User: The target is the NTF2 fold immunity protein domain-containing protein from Blastopirellula marina.

Target sequence: MSEADEAEIRAVLVSFFDAMGAWEADCKRLHYQIKNGEVAGDDKFERITAGFMEVFERFCVLTSKPPKRTFPPDNFVSYYPLRPTYGADLEKIEAVEIAGNKAIALTQTTPPLLQRYRYELQRGADGWRIKDNRKVLRTDGKFQAADL

Starting minibinder: GKSVEEQMAELAVELQKEEGDISDEEEKEFYKMIKEPEMQKKFKKLVEDKNLTENEVLNNIVGELEEKYDSQ

A model of the two together, with the target as the first chain:
Amino acid sequence: MSEADEAEIRAVLVSFFDAMGAWEADCKRLHYQIKNGEVAGDDKFERITAGFMEVFERFCVLTSKPPKRTFPPDNFVSYYPLRPTYGADLEKIEAVEIAGNKAIALTQTTPPLLQRYRYELQRGADGWRIKDNRKVLRTDGKFQAADL
Amino acid sequence: GKSVEEQMAELAVELQKEEGDISDEEEKEFYKMIKEPEMQKKFKKLVEDKNLTENEVLNNIVGELEEKYDSQ
């Protein structure tokens, strides 16, 4: 029972990582298309938002509140990364803890940063989904909010 | 071996050059700047700030290098 749940959680996370990576690649492509004059830039954030929402709605717990990630971003440029930050080969699932309809997954990204994230998941009618409350482990050992 | 902050700074420069965003001259100067103790101290603070994603760390490192380059 919990072995099947763990396998599903791992599959959901891996698929989410790859879908987010594809979204990042689309954002980068759009950025350079605009920079090179190939596409108008006046609806850039609407297009980026739509792509993010497609991934979010596929994998995440949906509530009446919008996702925490905003467009345009308040204080950083994370939607066209210098290199991909998401991907099944870029973030490894190191542990999954399951308690009933809730789960926690701990991950680690690639060198040189080796960032450690904590995801919460919830099992609903249509399977396991990722909650919009990811955290990152600080150097002082405390977890801090780290939007998806 | 190289510290995390030095590895991240070298990665940032490599990626900027790959994208065509910096010249050969800027690239050479950025690699020299990375070795400076004051710059490594700034980059260490960036890599230790877990509020920042990897992309944000890389972009902030480039920003610090550009600021220093323009001030010289």
């Amino acid at each position: 029972m919990s072995e099947a749940d763990e396998a599903e959680i791992r599959a959901v996370l891996v698929s989410f990582f790859d879908a987010m990576g594809a979204w990042e690649a689309d954002c980068k492509r759009l950025h350079y298309q605009i920079k090179n004059g190939e596409v108008a830039g006046d609806d850039k954030f609407e297009r980026i938002t739509a792509g993010f929402m497609e991934v979010f709605e596929r994998f995440c717990v949906l509530t009446s509140k919008p996702p925490k990630r905003t467009f345009p971003p308040d204080n950083f440029v994370s939607y066209y990364p210098l290199r991909p930050t998401y991907g099944a080969d870029l973030e490894k699932i190191e542990a999954v803890e399951i308690a009933g309809n809730k789960a926690i997954a701990l991950t680690q990204t690639t060198p040189p940063l080796l960032q450690r994230y904590r995801y919460e998941l919830q099992r609903g009618a249509d399977g396991w989904r990722i909650k919009d409350n990811r955290k990152v482990l600080r150097t002082d050992g405390k977890f801090q909010a780290a939007d998806l | 071996g190289k510290s995390v902050e030095e590895q991240m700074a070298e990665l940032a420069v490599e990626l900027q050059k790959e994208e065509g965003d910096i010249s050969d001259e800027e690239e050479k100067e950025f690699y020299k700047m990375i070795k400076e103790p004051e710059m490594q101290k700034k980059f260490k603070k960036l890599v230790e700030d877990k509020n920042l994603t990897e992309n944000e760390v890389l972009n902030n490192i480039v920003g610090e290098l550009e600021e220093k380059y323009d001030s010289q």

All structures and effects on binding here are computed predictions, not measurements.

What does the binder change L52→I + E56→T do? L52's backbone hydrogen-bonds to target Q115, and E56 rests against target F76.

Model: Predicted affinity decreases, so the starting design stays. The variant has no reliable pose, and either change could be responsible.

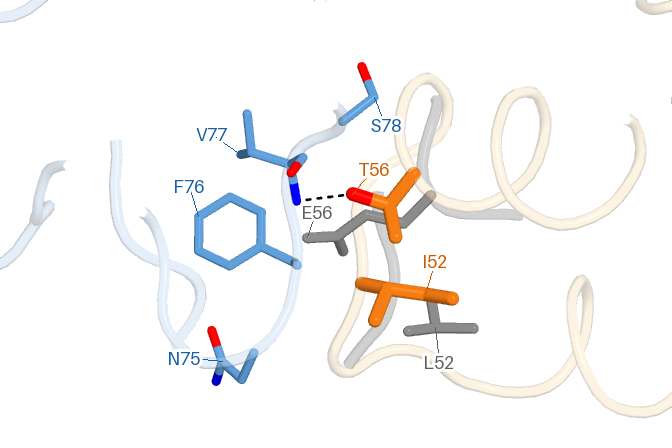
L52→I + E56→T with target N75, F76, V77 and S78; old side chains are gray, new ones orange and target residues blue. Dashes in these pictures mark polar contacts in a single prediction; the description keeps to bonds found in a majority of the models.

User: And E19→I? In helix 1, E19 touches target Y32 and forms a salt bridge with target K28.

Model: This design is less likely to bind, by the model, and is dropped. Its placement is uncertain, but losing the charge pair may matter here.

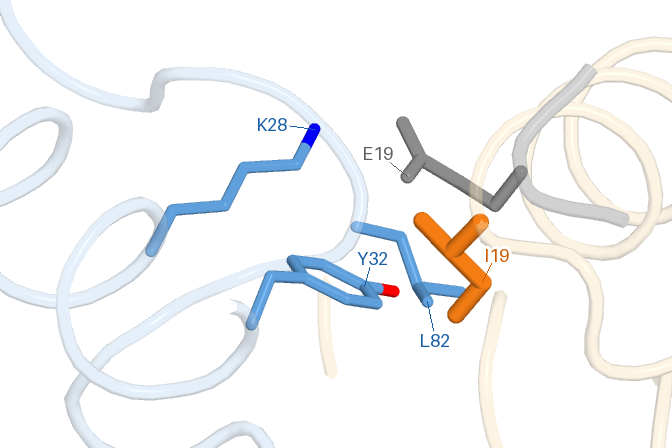
E19→I with target K28, Y32 and L82.

User: What about V4→P + V47→I + N51→D? V4 touches target P112 and L113, V47 also meets L113, and N51 hydrogen-bonds to target Q144.

Model: Predicted affinity stays about level, and the starting design remains. No trustworthy pose emerges, and the changes could be neutral or offsetting.

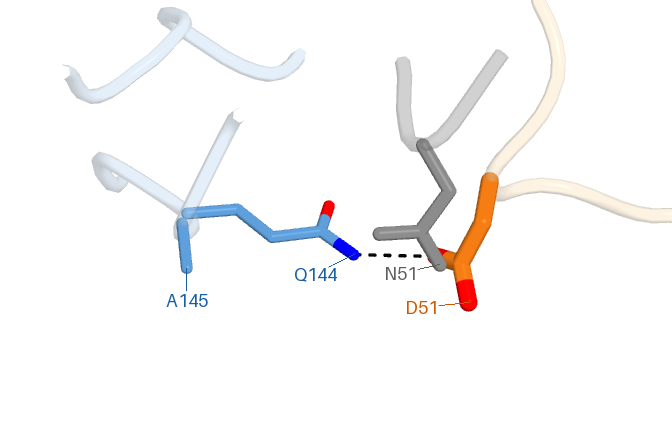
N51→D with target Q144 and A145.

User: M8, in helix 1, lies against target P112 and L113. How does M8→K fare?

Model: Predicted affinity decreases, so methionine stays. The new contacts are unresolved, but a charge probably suits this nonpolar patch poorly.

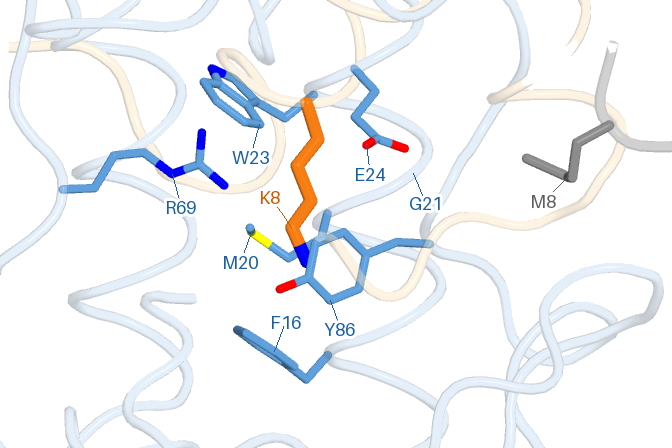
M8→K overlaid on the earlier pose, with target residues including M20, W23 and E24.

User: And L15→M, where the leucine contacts target L82 and R83?

Model: Binding becomes less likely, by the model, and leucine is kept. With no dependable pose, a better fit for its branched shape is only a guess.

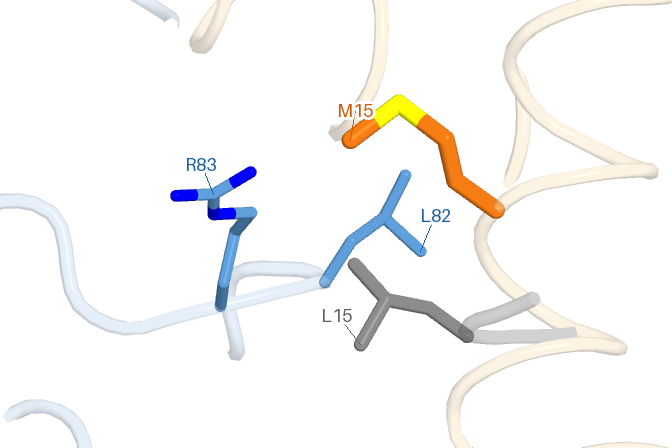
L15→M with target L82 and R83.

User: Q7 leans on target P112. What does Q7→Y do?

Model: It decreases predicted affinity, leaving the starting design ahead. The ring may be too bulky, though the model cannot place this variant reliably.

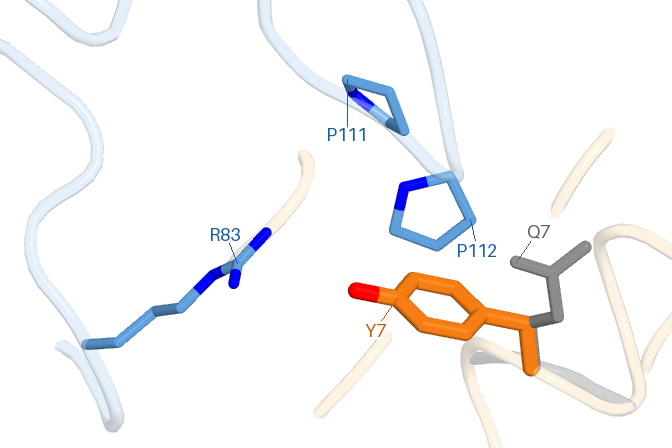
Q7→Y overlaid on the earlier pose, with target R83, P111 and P112.

User: The next step is Q16→F + K50→Q + N59→F. Q16 grazes target L82, loop residue K50 contacts target V136 and R138, and N59 in helix 4 brushes target V77 and L82.

Model: Predicted affinity increases, making this the best design so far. Both phenylalanines settle against target L82, and F59 also meets V77. Q50 touches target R138 and hydrogen-bonds to it through its own backbone. Burying nonpolar surface plausibly helps, although this step cannot apportion credit.

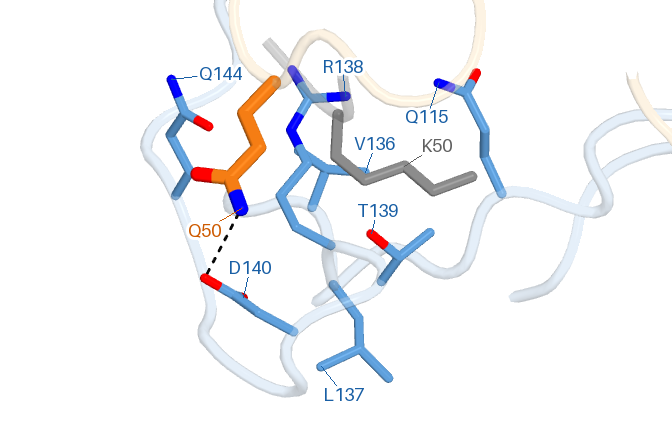
K50→Q with target residues including Q115, V136 and R138.

User: Building on that, what about N55→L? In helix 4, N55 touches target P81 and hydrogen-bonds to the target backbone at L82.

Model: The design is far less likely to bind, by the model, so N55 stays. No clear pose results, but leucine's side chain cannot form hydrogen bonds, a likely cost.

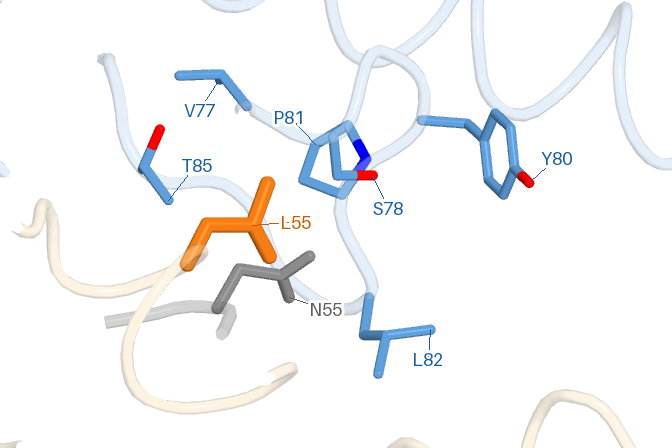
N55→L with target residues including V77, Y80, P81 and L82.

User: And E19→I + N51→T? E19 now pairs with target K28 and hydrogen-bonds to target Y32, while N51 hydrogen-bonds to target Q144.

Model: Predicted affinity increases, and both changes join the best design so far. I19 only skims target Y32, Y80 and L82, T51 rests on target Q144, and Q50 stops packing against target R138. These contacts don't explain the gain. Since E19→I alone lost earlier, T51 or the changed surroundings may make the difference.

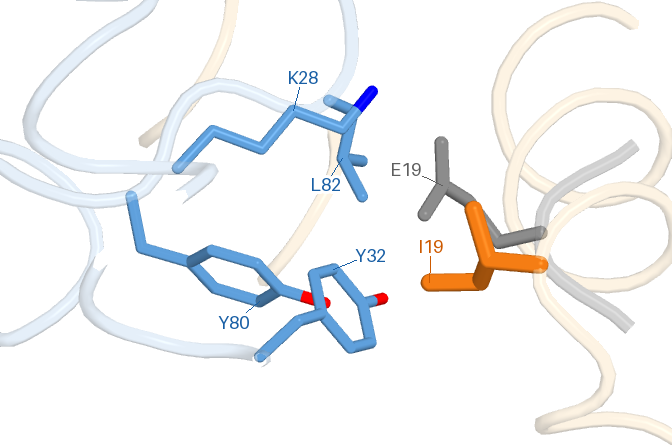
E19→I with target K28, Y32, Y80 and L82.

User: What of Y31→H + E36→D? Neither Y31 in helix 2 nor loop residue E36 consistently touches the target.

Model: Predicted affinity decreases, and the pair is discarded. The new residues make no lasting target contact either, so the interface offers no explanation.

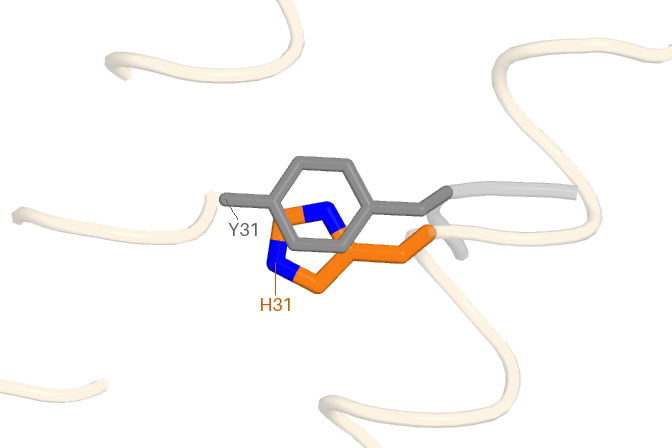
Y31→H, with no target residue near enough to draw.

User: How about M8→L + E54→D? M8 touches target P112 and L113; E54, in helix 4, meets L113 and forms a salt bridge with target R83.

Model: Predicted affinity decreases sharply, and neither is kept. The pose is unresolved. The shorter aspartate may struggle to reach target R83, but L8 could also contribute.

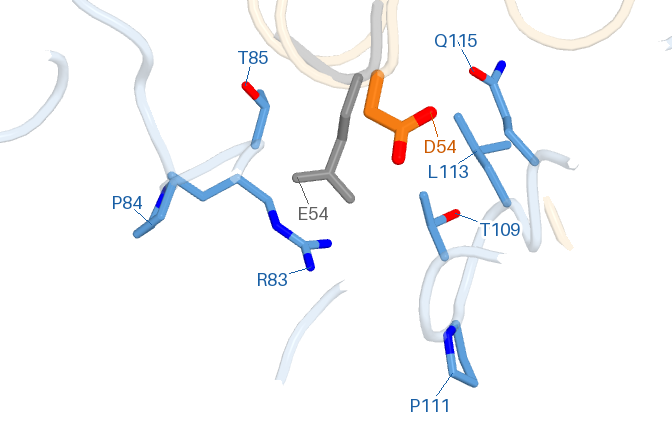
E54→D with target residues including R83 and L113.

User: And N55→Q + F59→V? N55 holds target P81 and the L82 backbone, while F59 covers target V77, Y80 and L82.

Model: By the model, binding is much less likely, so both are dropped. Q55 touches target V77 and P81 and hydrogen-bonds to the backbone of Y80 and L82. V59 meets target F76 and V77 but leaves Y80 and L82, and Q50 regains target R138. Since hydrogen bonding survives, the missing ring is a plausible cause, though not an isolated one.

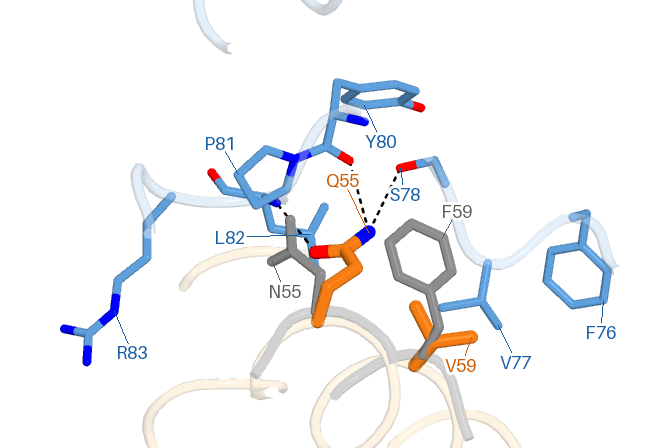
N55→Q + F59→V with target residues including F76, V77, Y80 and L82.

User: What does F59→N do alone, restoring the original residue where the ring covers target V77, Y80 and L82?

Model: Predicted affinity decreases steeply, with no reliable pose, and F59 stays. This isolates the phenylalanine's value, which probably comes from covering that nonpolar patch.

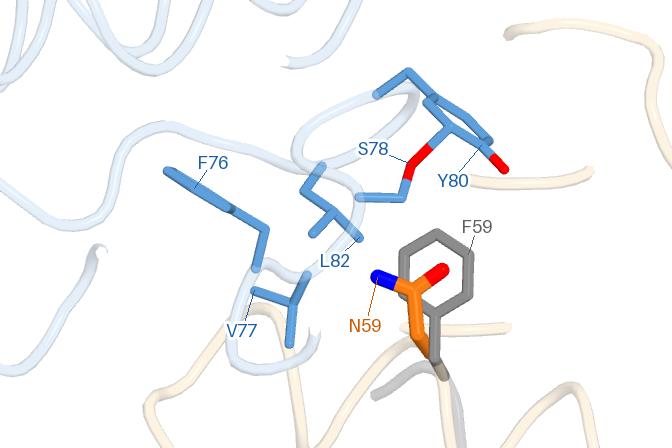
F59→N with target F76, V77, S78, Y80 and L82.

User: Next is Q7→G + L52→F + N55→F. Q7 touches target P112, L52's backbone bonds to target Q115, and N55 engages target P81 and L82.

Model: This variant is far less likely to bind, by the model, and is set aside. Its contacts are uncertain. Losing the N55 amide fits the earlier leucine result, but glycine may also loosen helix 1, and F52's effect is unknown.

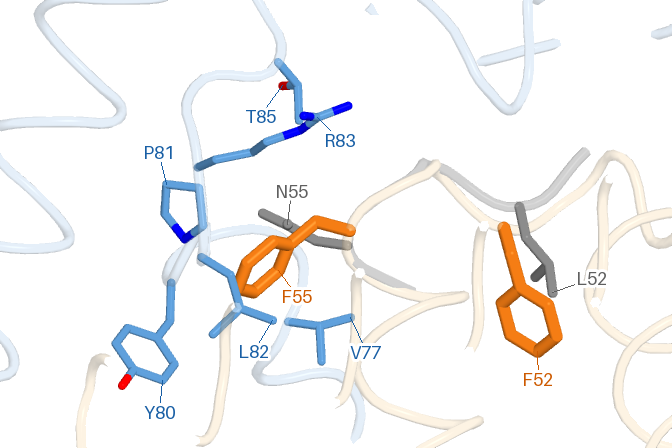
L52→F + N55→F overlaid on the earlier pose, with target residues including Y80, P81 and L82.

User: And V4→P + M8→L + Q50→K? V4 grazes target P112 and L113, M8 sits against both, and Q50's backbone hydrogen-bonds to target Q115.

Model: Predicted affinity decreases, so none carries forward. P4 meets target P112, and L8 keeps methionine's partners. K50 retains the Q115 bond, hydrogen-bonds to target L113's backbone and touches target R138, while I19 settles against target Y32. The added contacts leave the decline unexplained.

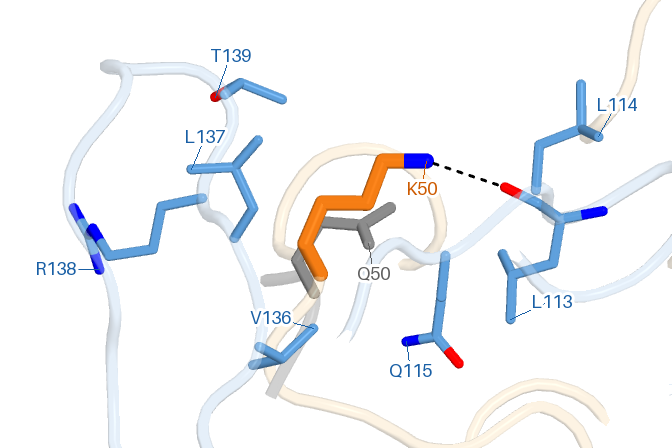
Q50→K with target residues including L113, Q115 and R138.

User: What about L15→F + F16→M? Both old residues contact target L82, and L15 also meets target R83.

Model: There is a large decrease in predicted affinity, so L15 and F16 remain. No dependable pose emerges. Crowding at 15, losing the ring at 16, or both could be responsible.

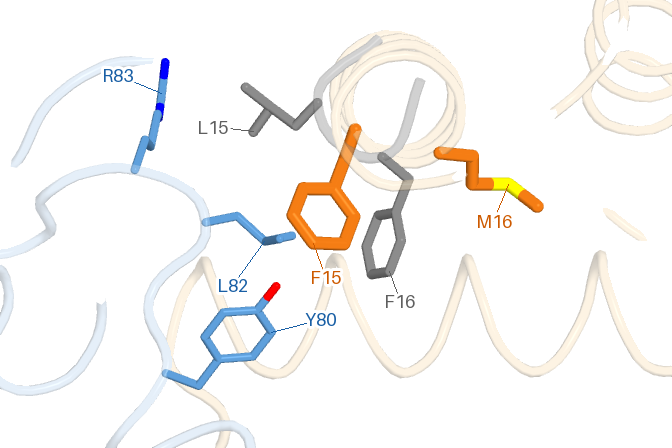
L15→F + F16→M overlaid on the earlier pose, with target Y80, L82 and R83.

User: And L52→R? This loop leucine hydrogen-bonds to target Q115 through its backbone.

Model: Predicted affinity increases greatly, and the change is kept. R52 makes the same backbone bond. Elsewhere, binder D49 gains a backbone-to-backbone hydrogen bond with target T139, and E54 now also packs against target R83. Arginine may act indirectly, perhaps by favoring a loop shape that fits the target better.

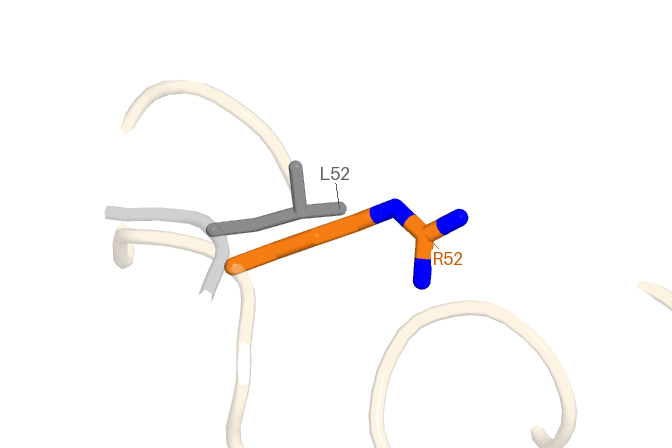
L52→R, with no target residue near enough to draw.

User: Which design is best overall?

Model: The one carrying Q16→F + E19→I + K50→Q + N51→T + L52→R + N59→F. By the model, it is far more likely to bind than the start, and its interface is confidently predicted.

Final sequence: GKSVEEQMAELAVELFKEIGDISDEEEKEFYKMIKEPEMQKKFKKLVEDQTRTENEVLFNIVGELEEKYDSQ

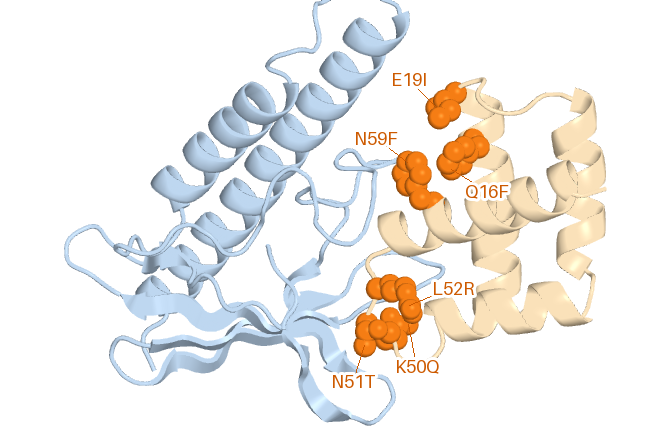
The final complex, with the target pale blue, the binder pale orange and side chains that differ from the start as orange spheres.

User: What does this target want from a binder?

Model: The predictions favor nonpolar cover around target L82 from binder L15, F16, L58 and F59, with the clearest evidence for the ring at 59. Beside it, they favor asparagine at 55, hydrogen-bonding to the backbone of target Y80 and L82. Binder Q7, M8 and V47 cover the target's P112 and L113 patch, while acidic E54 and D21 pair with target R83 and K35, respectively. The binder loop from 48 to 52 hydrogen-bonds to target Q115 and T139, largely through its backbone, and does much better with arginine than leucine at 52.

They disfavor lysine at 8, tyrosine at 7, methionine at 15, a nonpolar residue at 55 and losing the ring at 59. Shortening E54 is suspect too, though it appears only alongside another change.